Nanobody variants against a peptidase M28 domain-containing protein

A loop phenylalanine, set beside a glutamate in a site rich in charged side chains, marked the surface that this nanobody (VHH) faced. The target was a peptidase M28 domain-containing protein from the Bacteroidota/Chlorobiota group. All structures and effects on binding described here were computed, and none was measured in a laboratory.

Target sequence: MEGNRKDEYVVFSAHYDHIGIRQPNTANADSIANGANDNASGTTAVIELAKYFKSKGKPERTLLFVAFTAEESGGYGSQYFSKQLEPDQIMAMFNIEMIGKPAVEGPNTAWITGFEKSSFGELLQKSAEGTIYEFYPDPYPNQNLFYRSDNATLARLGVPAHTISTTPIDVDPDYHQVSDEFETINVAHLTNTIRAISQAAVGIVSGQDTPTRVDASQLN

Starting nanobody: EVQLVESGGGLVQPGGSLRLSCAASGFTLSRYQMSWVRQAPGKGLEWIGRIYKRGFVYYNPSLKSLVTISRDNSKNTLYLQMNSLRAEDTATYYCARNVYYNHVTGKVDTRGAYWGQGTTVTVSS

The predicted pose of the binder on its target:
């Protein structure tokens, strides 16, 4: 979706690959891990965000809506994508994962990986001021989640590329399991989270806000 | 009218402890993210931390072991507990609403912020 600033990109991304067949964890459960929360919920968000921004007319910045492949097998899609654009032209990346279930902190909240590594998270929270929704730092720092998703390749090139999620990965029984089905998704939460991301992105999409670059020399 | 009134500053010995208070009026404290910031003499603003609407707190990593932010929603009051104080902790301490911190540049963005007058802490023998 080309914008008025043709050389400034905002990326909305999700991976769409799935982790393959696992042993069922119920007697009659689906033996294929369908990945409803990880990551059909994120892919749904990217599609709905594309519909939303298309309905708003020509954006100020150029918008890219990307579905990556092979994230669960090593992130090959995001590595290919990172070679196709000049990193300095990417103003921000909204990588969306596992937003189908509410966070431990409750409904209408989402967490952002690498919150301290750019101003991205602060700008989203600024745009959410006055709403019921809140964006906050990743509550799982020992999991190194910033480095474990499709944002990492671009972040190592200095891009303010971050993953947004809601799922409590330490207590979710469906995480990377065959039980990760549509029936376990809180559709109201999913819908509210997509709406919140669309509202939080307006400052960056409009060019009013530009996240600071990630200092690649401070990354692992 | 939004007002923030800090109190509890004063002279304290090195290694001592101090609890600062911020009385909020004109708004419900728990409906907003709130920050503590400080300014040492001749220095720029330093962000201490933020309490989120749901009560989670995120600290400046360099201060994390020295400070605790809390609030009492029934008193509409924000607190900063400081322990093991050092001479370099001498500063004016502010509570603020709508303050945003750039973790990369270390800069505090105060545009549109609501501030208190501050309370001065002096750490000296």

Residues were numbered sequentially along each chain, without an antibody numbering scheme. Each design made one change to the baseline, meaning the best design so far, which was initially the starting nanobody.

1. K53Y, in CDR2, ranked worse than the baseline and was dropped. Binder Lys53 had hydrogen-bonded to the backbone of target Thr131 and lain against target Glu134, which it also bonded through its own backbone. The tyrosine design could not be placed reliably on the target. A rigid ring probably could not reproduce the reach of the flexible lysine.

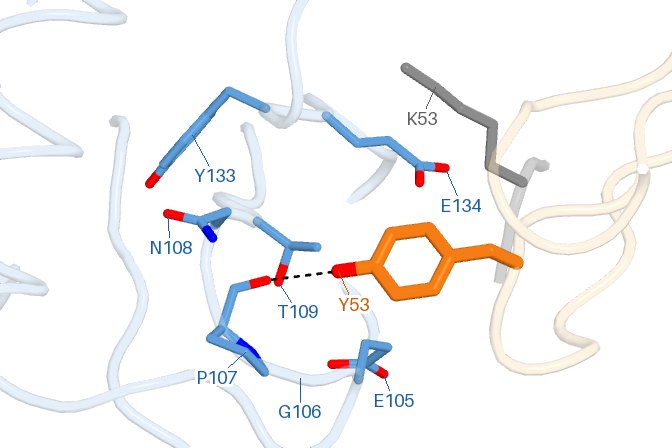
K53Y near target Thr109, Tyr133 and Glu134, with the old side chain gray, the new one orange and target residues blue. Dashes in these pictures mark polar contacts in a single prediction; the text follows the consensus of the predictions, so the two can differ.

2. N102S, in CDR3, was predicted to be damaging and was not kept. Binder Asn102 had only grazed target Ser119 and Thr212, yet with the shorter serine no dependable binding arrangement emerged. Such light contacts did not explain the loss.

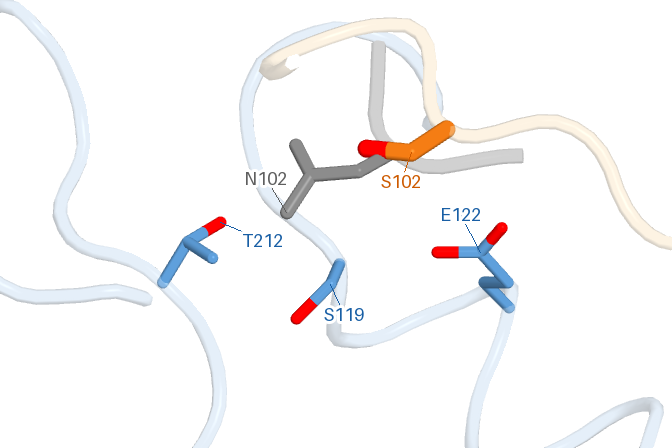
N102S beside target Ser119, Glu122 and Thr212.

3. R54P, in CDR2, was expected to reduce affinity, so the baseline stood. Binder Arg54 had formed a salt bridge with target Glu134, a hydrogen bond to the backbone of target Pro107 and a contact with target Thr109. The proline complex was uncertain. Proline lacks the charge and hydrogen-bond donors for those polar interactions, and it may also have constrained the loop.

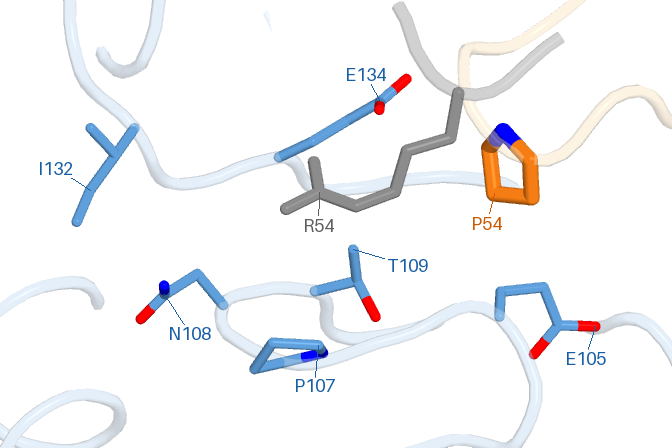
R54P with target Pro107, Thr109 and Glu134.

4. Y58L, in CDR2, ranked far better and became the baseline. Binder Tyr58 had hydrogen-bonded to target Glu116 and rested on target Pro137. Leucine gave up the bond and packed against both Phe115 and Pro137 of the target, suggesting that a compact nonpolar side chain suited this patch. Elsewhere, binder Tyr52 bonded to the backbone of target Phe135, binder Phe56 met target Pro137, and binder Asp109 formed a salt bridge with target Lys126. Binder Gln33 lost its bond to target Glu134, and Tyr52 its contact with Pro137.

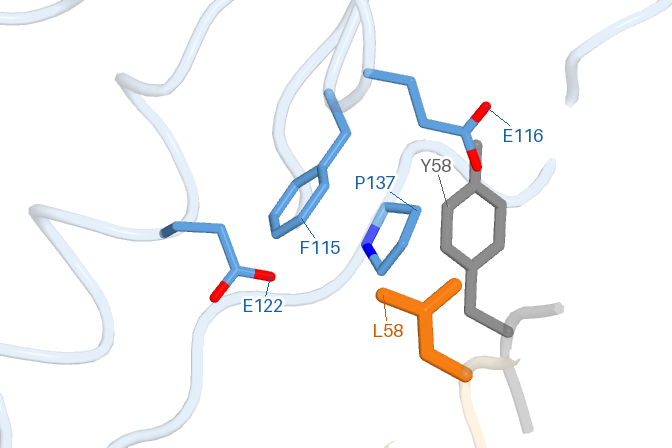
Y58L beside target Phe115, Glu116 and Pro137.

5. R111S, in CDR3, was predicted to be advantageous and was carried forward with Leu58. Binder Arg111 had held a positive charge close to target Lys126, whereas the small, neutral serine only brushed that lysine. Relief of repulsion was the likely benefit. Binder Gln33 and Tyr52 also gained hydrogen bonds to target Gln125, while Tyr52 lost its bond to the backbone of target Phe135 and binder Phe56 left target Tyr136.

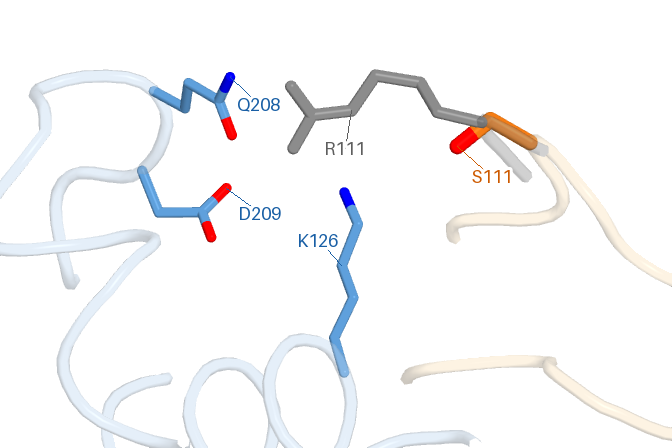
R111S with target Lys126, Gln208 and Asp209.

6. L58Y, which returned tyrosine to CDR2 with Ser111 now present, ranked worse. In this baseline, binder Leu58 had touched target Phe115, Glu116 and Pro137, and tyrosine kept only Pro137. Binder Tyr52 also stopped packing against target Gln125. Leucine was retained, having been favored in both backgrounds, probably for its fit against Phe115.

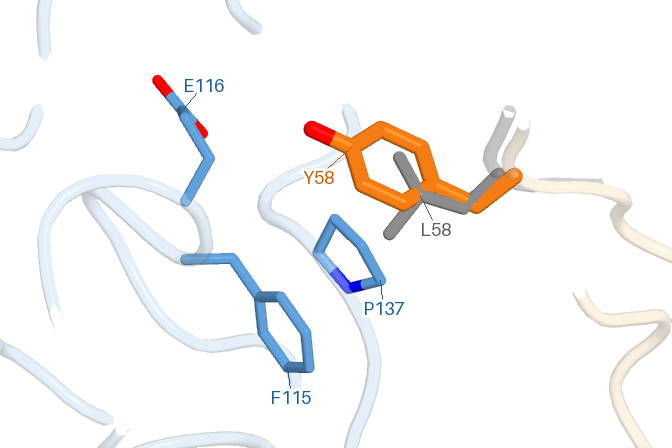
L58Y next to target Phe115, Glu116 and Pro137.

7. Y101E, in CDR3, was expected to reduce affinity sharply and was discarded. Binder Tyr101 had hydrogen-bonded through its backbone to Glu122, on a target helix, and the new design gave no trustworthy placement. Although glutamate could in principle make the same backbone bond, its negative charge may have been repelled by Glu122. Losing the ring may also have unsettled the loop.

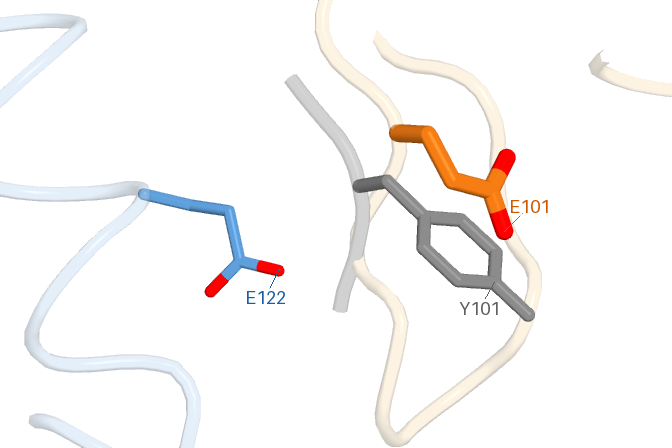
Y101E near target Glu122.

8. N102Q ranked far worse, leaving the baseline unchanged. Where binder Asn102 had made only glancing contact with target Ser119 and Thr212, the longer glutamine hydrogen-bonded to Ser119. Meanwhile, binder Tyr52 lost both its bond and its packing with target Gln125. The local gain may have come at the cost of the wider fit.

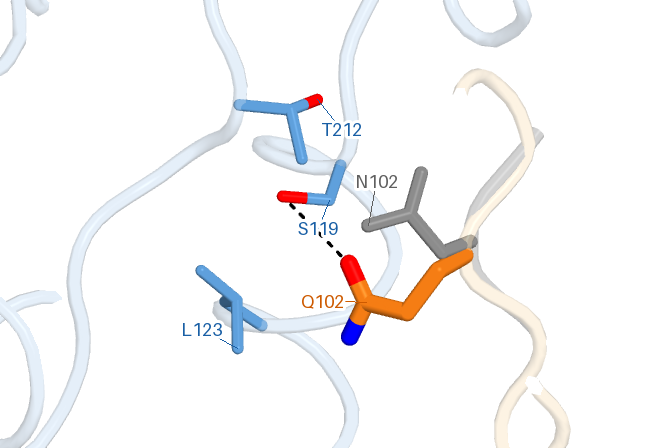
N102Q beside target Ser119, Leu123 and Thr212.

9. R54P, now on the baseline carrying Leu58 and Ser111, was predicted to be severely damaging and was rejected. Here binder Arg54 had bonded to the backbones of target Glu105 and Pro107 and lain against target Glu105 and Thr109. Proline kept only the packing with Glu105. Binder Lys53 gained a salt bridge with target Glu134 but lost its bond to target Thr131, and binder Gln33 parted from target Gln125. The new charge pair apparently could not offset these losses.

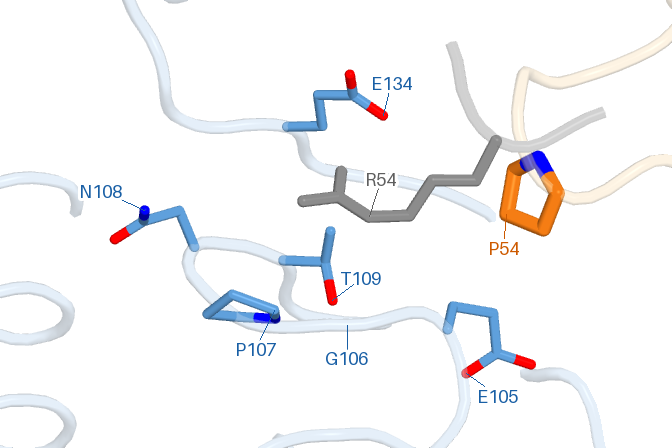
R54P near target Glu105, Pro107, Thr109 and Glu134.

10. K53Q, in CDR2, was expected to reduce affinity greatly, and lysine stayed. Binder Lys53 had hydrogen-bonded to the backbones of target Thr131 and Tyr133, and through its own backbone to target Glu134. Glutamine still lay against Glu134 but made none of these bonds. Binder Arg54 also lost its bond to target Pro107, and binder Gln33 its packing with target Gln125. As with tyrosine, the result suggested that the target's backbone carbonyls were better served by a long, positively charged donor.

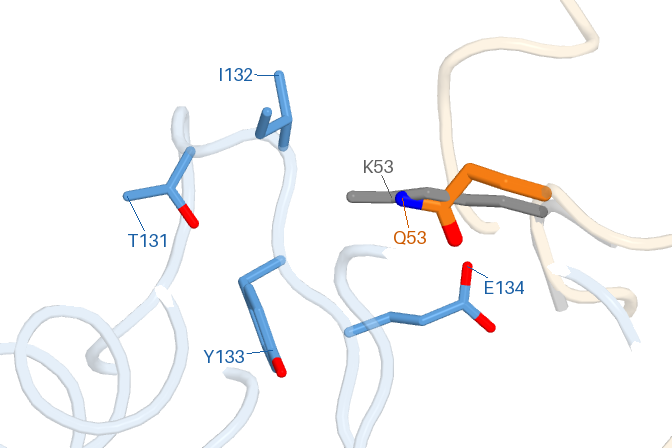
K53Q with target Thr131, Ile132, Tyr133 and Glu134.

11. H103F, in CDR3, was expected to enhance affinity and joined the baseline. Binder His103 had packed against target Phe115, Glu116 and Glu122 and hydrogen-bonded to Glu122. Phenylalanine kept the same neighbors without the bond, so its larger, nonpolar ring probably fitted better against Phe115 and the carbon portions of the glutamates. Binder Phe56 regained target Tyr136, and binder Tyr52 bonded again to the backbone of target Phe135 while losing its bond to target Gln125 and its contact with target Pro137. Binder Lys53 lost its bond to target Tyr133.

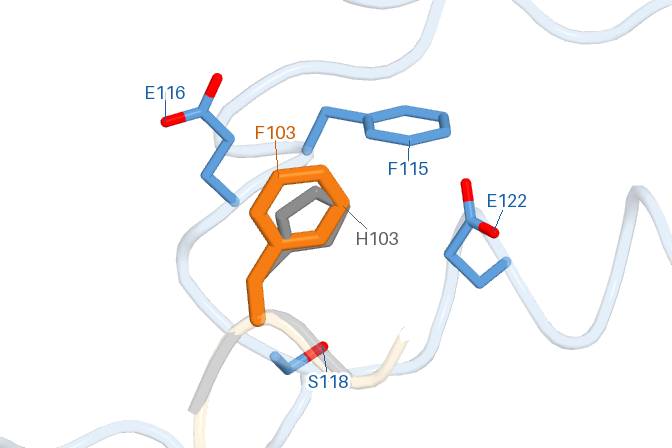
H103F beside target Phe115, Glu116 and Glu122.

12. F103S ranked far worse and was set aside. The ring of binder Phe103 had covered target Phe115, Glu116 and Glu122, and with serine the nanobody had no reliable position on the target. Serine was presumably too small to supply the packing that either histidine or phenylalanine had provided.

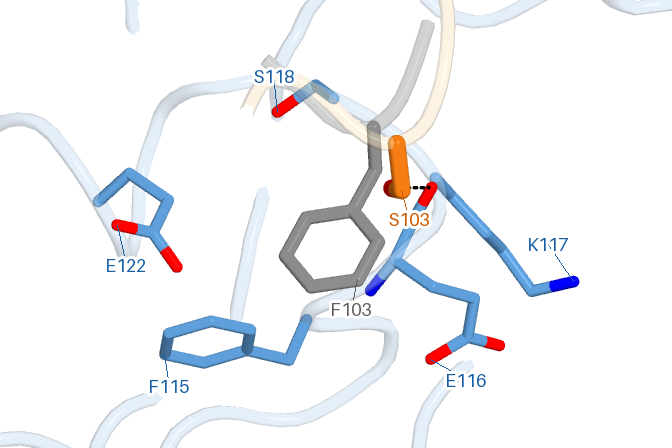
F103S with target Phe115, Glu116, Ser118 and Glu122.

13. R54A, in CDR2, was predicted to be damaging, so arginine remained. Binder Arg54 had bonded to the backbone of target Pro107 and rested against target Pro107 and Thr109. Alanine made only a bond from its backbone to target Glu134, and binder Gln33 lost its bond to target Gln125. Because alanine lacks proline's backbone constraint, this suggested that the missing arginine side chain had contributed to the proline results too.

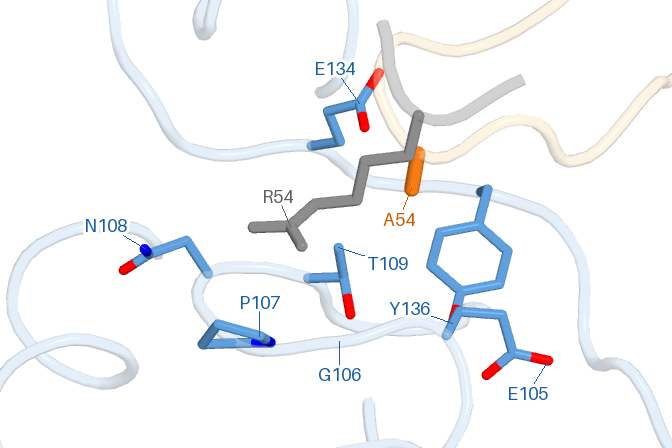
R54A near target Pro107, Thr109, Glu134 and Tyr136.

14. N102H, in CDR3, ranked far worse and was not adopted. Histidine packed against target Ser119, where binder Asn102 had merely skimmed target Ser119 and Thr212. The contacts did not account for so large a drop. Since serine, glutamine and histidine had all fared worse, asparagine may have supported the shape of the loop.

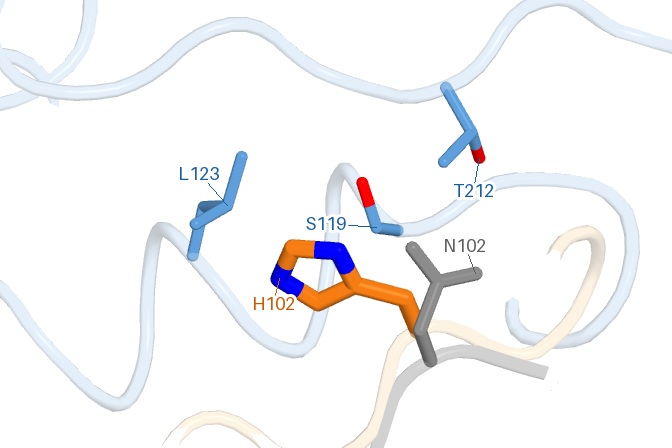
N102H next to target Ser119, Leu123 and Thr212.

The best design overall was design 11, which combined Y58L, R111S and H103F. It ranked far better than the starting nanobody, and its interface was predicted with confidence.

Final nanobody: EVQLVESGGGLVQPGGSLRLSCAASGFTLSRYQMSWVRQAPGKGLEWIGRIYKRGFVLYNPSLKSLVTISRDNSKNTLYLQMNSLRAEDTATYYCARNVYYNFVTGKVDTSGAYWGQGTTVTVSS

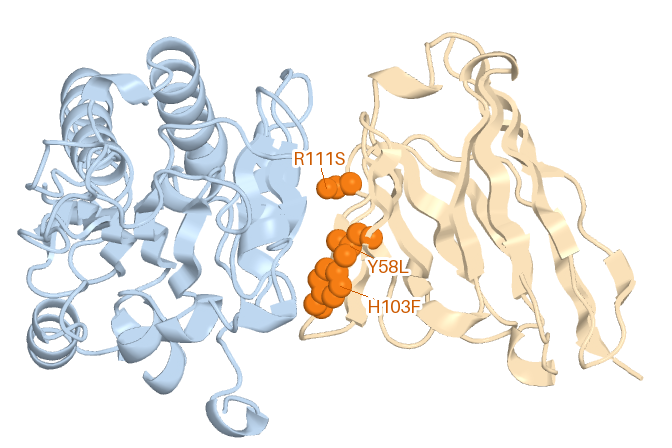
The final complex, with the target pale blue, the binder pale orange and the side chains changed by Y58L, H103F and R111S as orange spheres.

The predictions favored a binder that covered target Phe115 with nonpolar side chains: a leucine at position 58, which also met target Pro137, and a phenylalanine at 103. Both outranked residues able to hydrogen-bond nearby. At binder positions 53 and 54, they favored the long, positive donors lysine and arginine, which reached the target backbone at Thr131 and Pro107. Binder Tyr52 and Phe56 laid aromatic rings along the target strand from Glu134 to Pro137.

Polar contacts completed the modelled interface. Binder Arg50 and the backbone of binder Tyr101 engaged target Glu122, binder Gln33 bonded to target Gln125, and binder Asn98 and Tyr100 bonded to target Glu129. Target Lys126 paired with binder Asp109, with a small, neutral residue preferred nearby at binder position 111. The predictions argued against positive charge at 111, glutamate at 101, tyrosine at 58 and a small polar residue at 103. They also disfavored every tested replacement of binder Lys53, Arg54 and Asn102, even though the asparagine hardly contacted the target.